Biochemist: The target is a RICIN domain-containing protein from an unclassified Kitasatospora: MSAKTTIVVRNYSDGTSLAAGEGGRLRSRDSTARPQTWILTEVDSFGDGVGICTFSSTASPGTCLQAAGVGAAVTHEAGDGESSAQLWVVEPGGETTIGAVGSRGAVLQGNGPDAPVTLVRARGTLNQRWILHAE

The starting nanobody, numbered sequentially along its chain, is: QVQLVESGGGLVQAGGSLRLSCAASGSTSSIIYMGWYRQAPGKQRDFLAVILGNGKPYYADSVKGRFTISRDNAKNTAYLQMNSLKVEDTAVYYCAALSRGNIVYDYWGQGTQVTVSS

This is the structural model for those sequences.
Amino acid sequence: MSAKTTIVVRNYSDGTSLAAGEGGRLRSRDSTARPQTWILTEVDSFGDGVGICTFSSTASPGTCLQAAGVGAAVTHEAGDGESSAQLWVVEPGGETTIGAVGSRGAVLQGNGPDAPVTLVRARGTLNQRWILHAE
Amino acid sequence: QVQLVESGGGLVQAGGSLRLSCAASGSTSSIIYMGWYRQAPGKQRDFLAVILGNGKPYYADSVKGRFTISRDNAKNTAYLQMNSLKVEDTAVYYCAALSRGNIVYDYWGQGTQVTVSS
């Protein structure tokens, strides 16, 4: 059935971690700060481990990572299981992009400690790659 | 590589229906999902619907209840059934597919024109 994994989401470039903030905002926590956890839920998967999934905040229960317009800050919003804006494409293993379903060529980008996390066009930069650590 | 070809567009009166098809060819076993977008003149391309490999569909709020996406995996074809069409549905409709070979960028078809007259 659908796999659920509690994870920490860290930016490959600087070790900052994805955190749900107030008002639906996301923030990057410094690499030395205690990270928040997220529940990764697989919605669909292929045999080679590429997954389509949601990311549910444990710190702000009932909310999921939600894509915004390209160039805009990503948010966490109430999850209802029907929004394509809450669907993300990831690869198996330790390192992946986190790509928005429905926003072509757009991926999650970290922008340093205490900065917003944004949805941007993929450029192959290290700050657009993430490590998903099972906890 | 994946190639996508849309068909089924045309002129239809408001309140009418059309069914669009998107035939995929090439490395079709690598397709993760297929979806439909549209672009009216002078506007950005808007998401309409996506269907996952497991058959689960997702829709933009603007078309929910009127449009239905489906997929025939044996034919590598996605469909968009559009009912209760409105003049504001006039646009070029594009098929898109995400492939395992490049999970960042979708493949796109050439588009098919849908014109809804009042």

Structural biologist: All the structures and outcomes here are computed predictions, with no binding measurements behind them.

Biochemist: What does R100P do in the binder's CDR3?

Structural biologist: R100 starts out in a salt bridge with target D48. The candidate ranks lower, so the starting design remains the baseline. Proline only grazes target F46, the binder shifts, and its I32 and I103 both lose target V50. Losing the charge pair and stiffening the loop may both contribute.

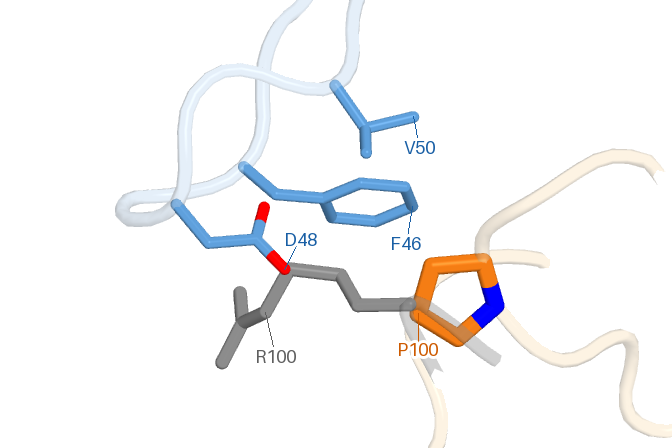
R100P near target F46, D48 and V50, with the old side chain gray, the new one orange and target residues blue. The close-ups each come from a single predicted structure, whose polar contacts are dashed; a bond that most other predictions lack is treated as absent in the text.

Biochemist: And D106V, further along that loop?

Structural biologist: Binder D106 lies against target R104. Computed binding goes down sharply. No reliable pose emerges, but a reasonable inference is that the positive arginine prefers a carboxylate neighbor to a hydrocarbon.

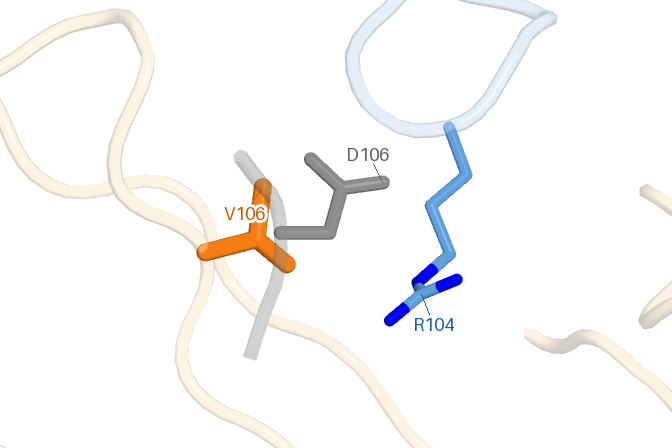
D106V beside target R104.

Biochemist: What about L52I with V104I?

Structural biologist: Binder L52, in CDR2, touches target D44 and I52. Binder V104 touches target G105 and A122, with a backbone hydrogen bond to G105. The calculation disfavors the pair. Binder position 52 keeps only target I52, while position 104 trades G105 for target T97. Shape seems to matter even among similar hydrophobic residues, though neither change is isolated.

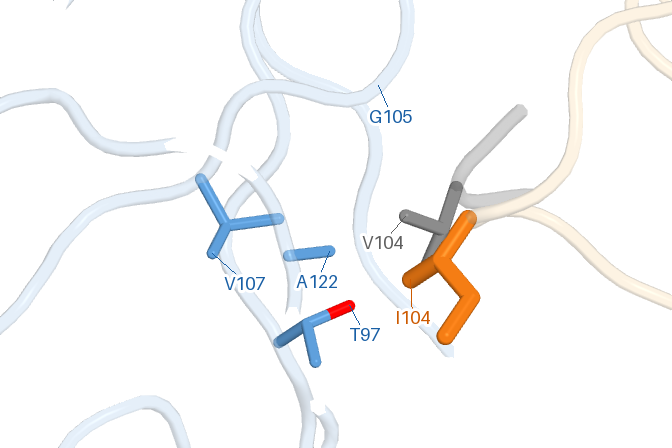
V104I among target T97, G105, V107 and A122.

Biochemist: How does Y33M fare in CDR1?

Structural biologist: The tyrosine rests on target I52 and V101. This candidate ranks higher and becomes the baseline. Methionine keeps V101 and reaches target R104 instead of I52, while binder I32 loses target V50. A slim, flexible side chain may fit here more easily than a rigid ring.

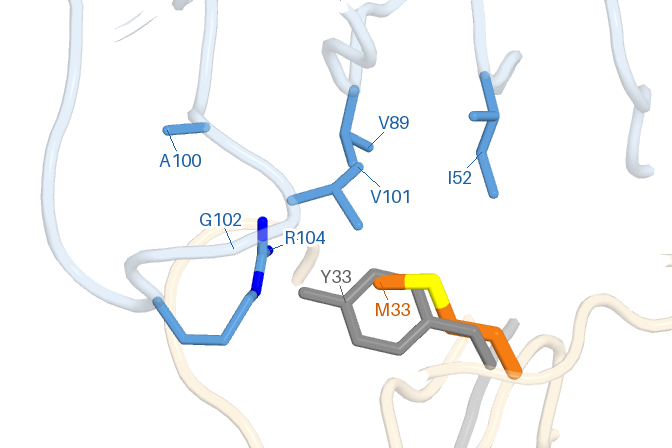
Y33M with target I52, V101, R104 and their neighbors.

Biochemist: Suppose G53R and R100P come together?

Structural biologist: Binder G53 hydrogen-bonds through its backbone to target D44, and in this baseline R100 only brushes target F46, G47 and D48. Computed binding goes up, and both changes carry forward. R53 keeps the backbone bond, P100 grazes target V50, and binder I32 gains target V50 and I52. Arginine plausibly suits this acidic target loop, and proline may cost less now that R100 has no salt bridge to lose, but the credit can't be divided.

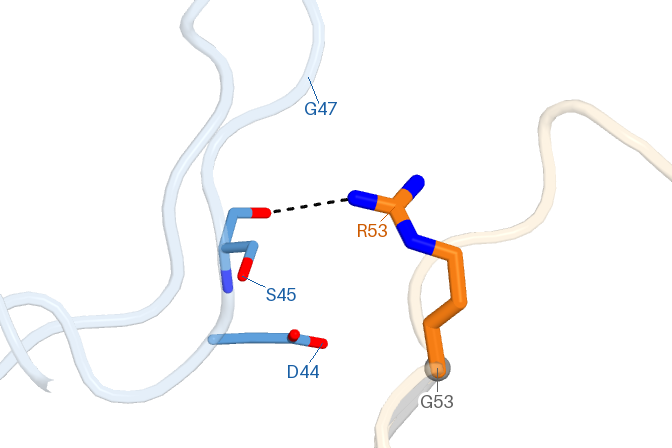
G53R alongside target D44, S45 and G47.

Biochemist: What happens with D106Y?

Structural biologist: Binder D106 now forms a salt bridge with target R104. The change is strongly disfavored. Tyrosine hydrogen-bonds to the backbone of target V101, but the salt bridge disappears, as does the backbone hydrogen bond from binder I103 to R104. The new bond apparently can't make up for them.

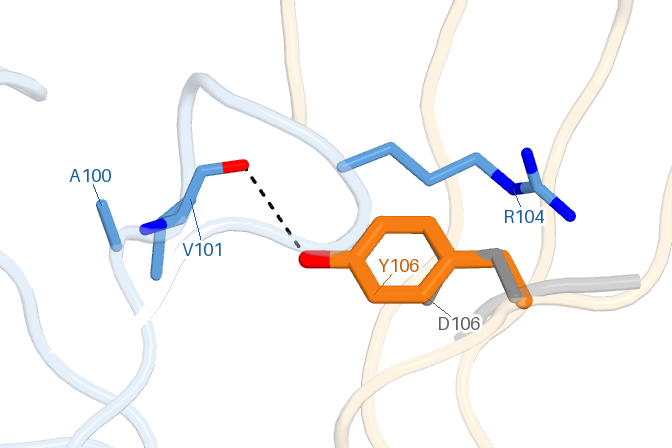
D106Y near target A100, V101 and R104.

Biochemist: And the binder changes V50L and V104T?

Structural biologist: Binder V50 touches target V101, while V104 contacts target T97 and shares its backbone bond with G105. The candidate ranks far lower. L50 still reaches V101, but T104 has no lasting contact, and binder F47 loses target G102. Polar threonine may unsettle CDR3, or the larger leucine may displace its neighbors.

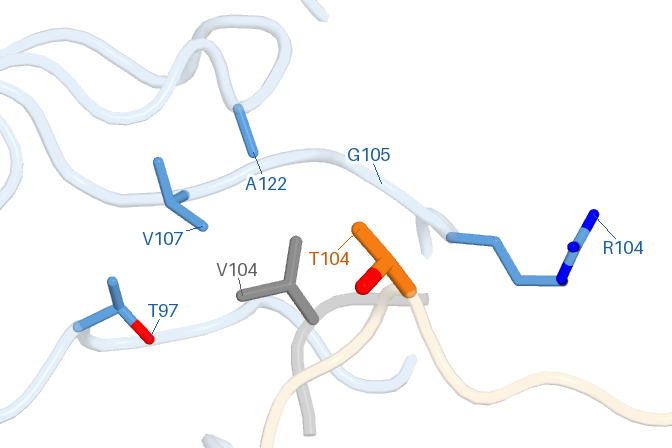
V104T with target T97, R104, G105, V107 and A122.

Biochemist: What comes of L98I plus D106L?

Structural biologist: In CDR3, L98 sits against target V89 and D106 pairs with target R104. Computed binding falls steeply, leaving no trustworthy pose. Removing the acid is the likelier cause, given the other replacements of D106, although isoleucine could add to the cost.

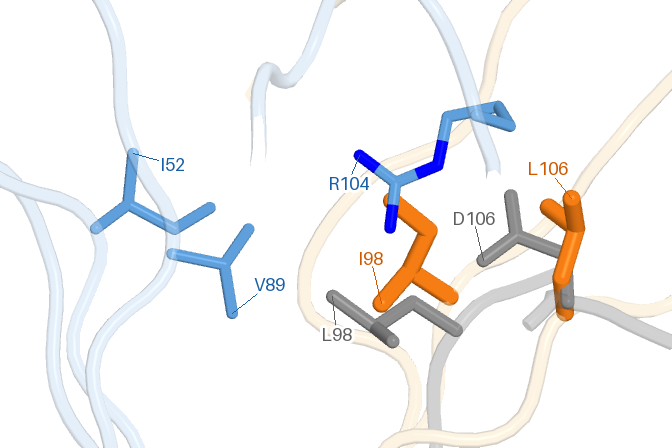
D106L and L98I near target I52, V89 and R104.

Biochemist: How about Y58F with S99Y?

Structural biologist: Binder Y58 lies across target E82, S84 and L87, whereas binder S99 has no consistent partner. The calculation favors this candidate, making it the baseline. F58 keeps those contacts and adds target V43, which binder L52 also gains. Y99 finds no stable contact. Dropping the hydroxyl may suit the hydrophobic V43 and L87, though an indirect effect of Y99 remains possible.

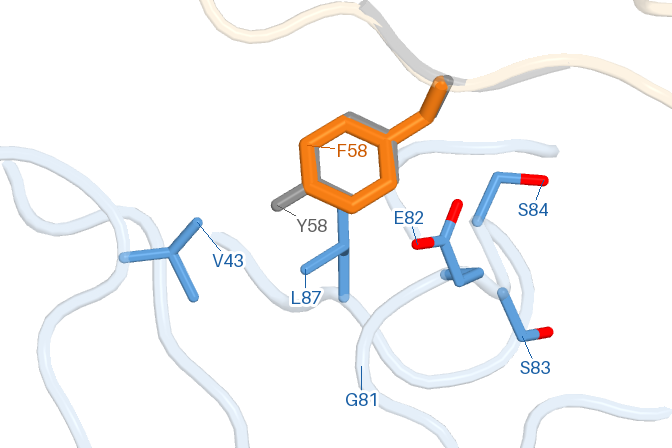
Y58F with target V43, E82, S84, L87 and nearby residues.

Biochemist: What does L52S do?

Structural biologist: That binder leucine now spans target V43, D44 and I52. With serine, the candidate ranks much lower and can't be placed reliably. A small polar residue probably leaves the two hydrophobic target side chains poorly covered.

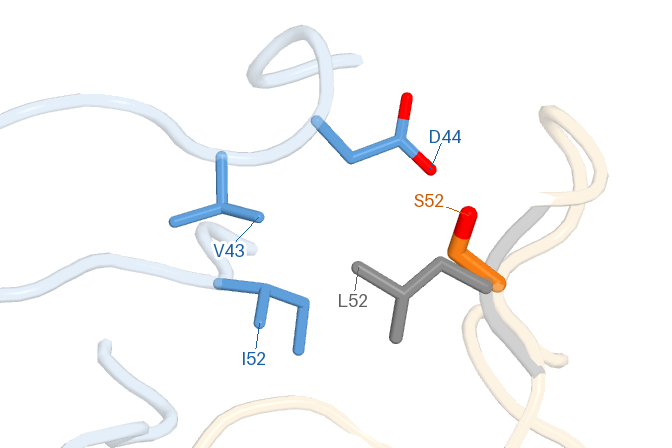
L52S, overlaid on the baseline pose, with target V43, D44 and I52.

Biochemist: And L52P together with I103V?

Structural biologist: L52 covers that same patch. Binder I103 contacts target V50, V89, V90 and E91, and its backbone bonds to target R104. The pair is heavily disfavored, with no dependable pose to inspect. Both changes trim hydrophobic side chains, and proline may also distort CDR2, so either could be responsible.

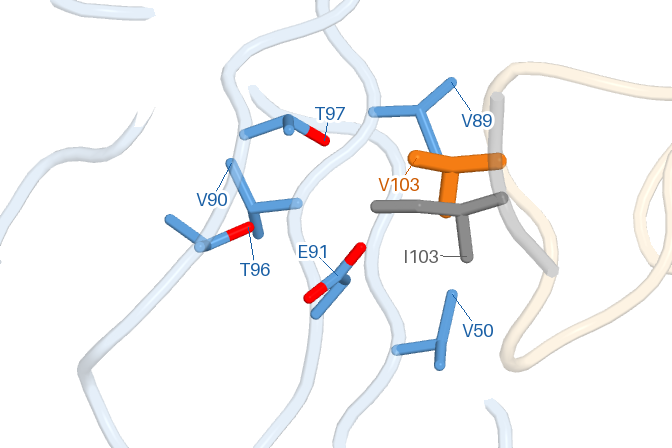
I103V among target V50, V89, V90, E91, T96 and T97.

Biochemist: What about I32W and V104L?

Structural biologist: Binder I32 rests on target V50 and I52, and V104 holds target T97 and the G105 backbone. Computed binding drops a long way. W32 meets target F46 and G47 instead, and L104 makes no persistent contact. The pose moves, giving binder Y59 backbone bonds to target E82 and S84 but costing binder M33, V50 and L52 contacts. The added bulk may push the binder out of register.

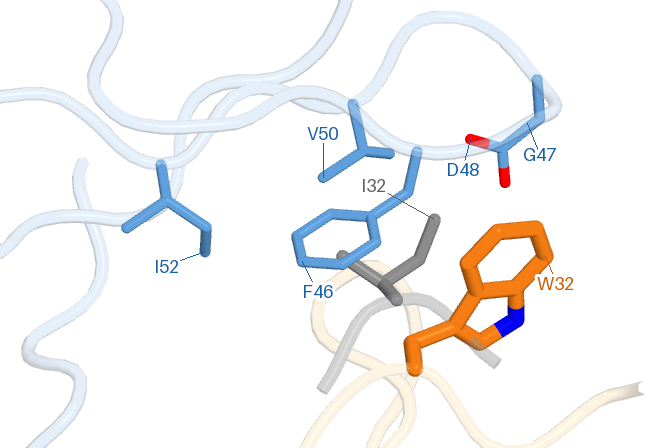
I32W near target F46, G47, D48, V50 and I52.

Biochemist: How do F58R and L98K fare?

Structural biologist: Binder F58 covers target V43, E82, S84 and L87, and L98 touches target V89. This candidate ranks far below the baseline, and its placement is uncertain. Despite the nearby E82, both sites have hydrophobic surface, where burying a charge is probably costly.

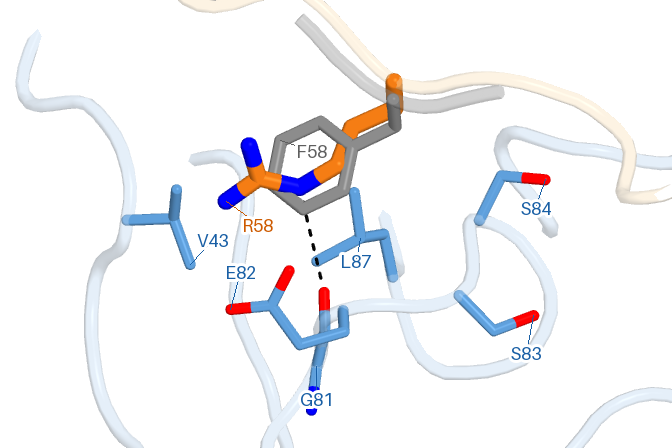
F58R with target V43, E82, S84, L87 and their neighbors.

Biochemist: What if L52P comes alone?

Structural biologist: Again the leucine starts against target V43, D44 and I52. The calculation strongly disfavors the change. Proline keeps D44 and I52 but loses V43. The binder also shifts, separating its L98 from target V89 and its I103 from target V50. So proline is costly even without I103V, perhaps because leucine helps seat the whole interface.

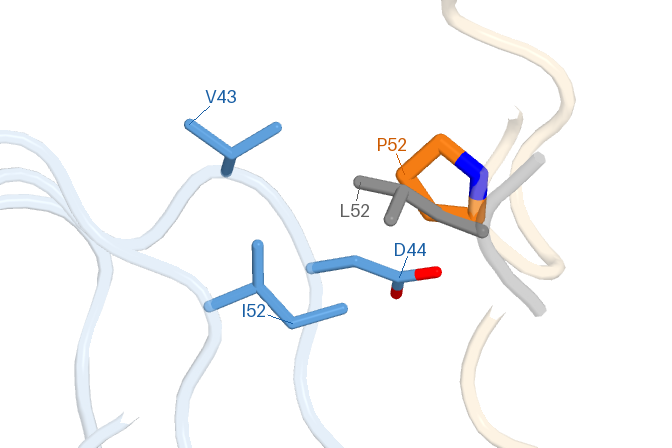
L52P beside target V43, D44 and I52.

Biochemist: And M33Y with D106L?

Structural biologist: Binder M33 touches target V101 and R104, and D106 makes the salt bridge to that arginine. Computed binding goes down greatly, with no credible pose. The pair reverses a favored change and removes the acid, so both may contribute.

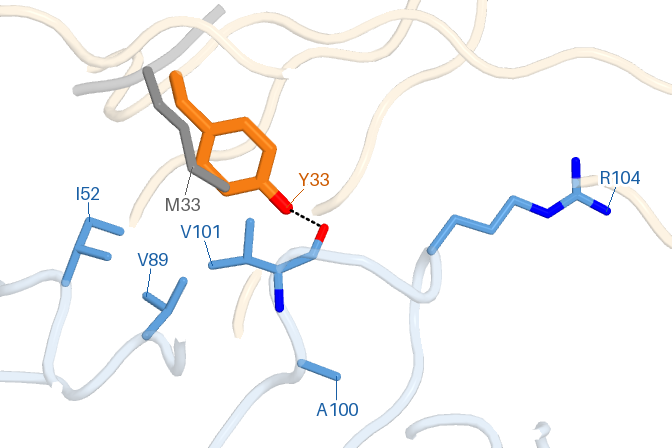
M33Y among target I52, V89, A100, V101 and R104.

Biochemist: Which design comes out best overall?

Structural biologist: The one carrying Y33M, G53R, Y58F, S99Y and R100P. It ranks far above the start, with a confidently predicted interface. Its sequence is: QVQLVESGGGLVQAGGSLRLSCAASGSTSSIIMMGWYRQAPGKQRDFLAVILRNGKPFYADSVKGRFTISRDNAKNTAYLQMNSLKVEDTAVYYCAALYPGNIVYDYWGQGTQVTVSS

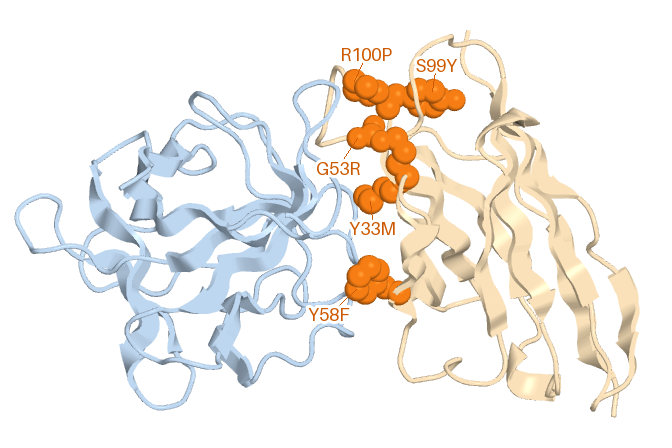
The whole final complex, with the target pale blue, the binder pale orange and side chains that differ from the start as orange spheres.

Biochemist: So what does this target want from a binder?

Structural biologist: The predictions favor closely fitted hydrophobic side chains. Binder L52 covers target V43 and I52, F58 meets target V43 and L87, and I32, L98 and I103 share the surface around target V50, I52 and V89. At binder position 33, methionine is preferred to tyrosine beside target V101 and R104.

They also favor complementary charge, above all binder D106 against target R104. In the final model, binder R53 pairs with target D48 too, though its own contribution isn't isolated. Hydrogen bonds tie binder R53 and N54 to target D44, and the binder V104 backbone to target G105.

The clearest things to avoid, by these predictions, are losing the acid at binder position 106 and putting serine or proline at 52. Replacing V104, enlarging I32, or adding charges at binder positions 58 and 98 also looks unfavorable, although that evidence comes only from paired changes.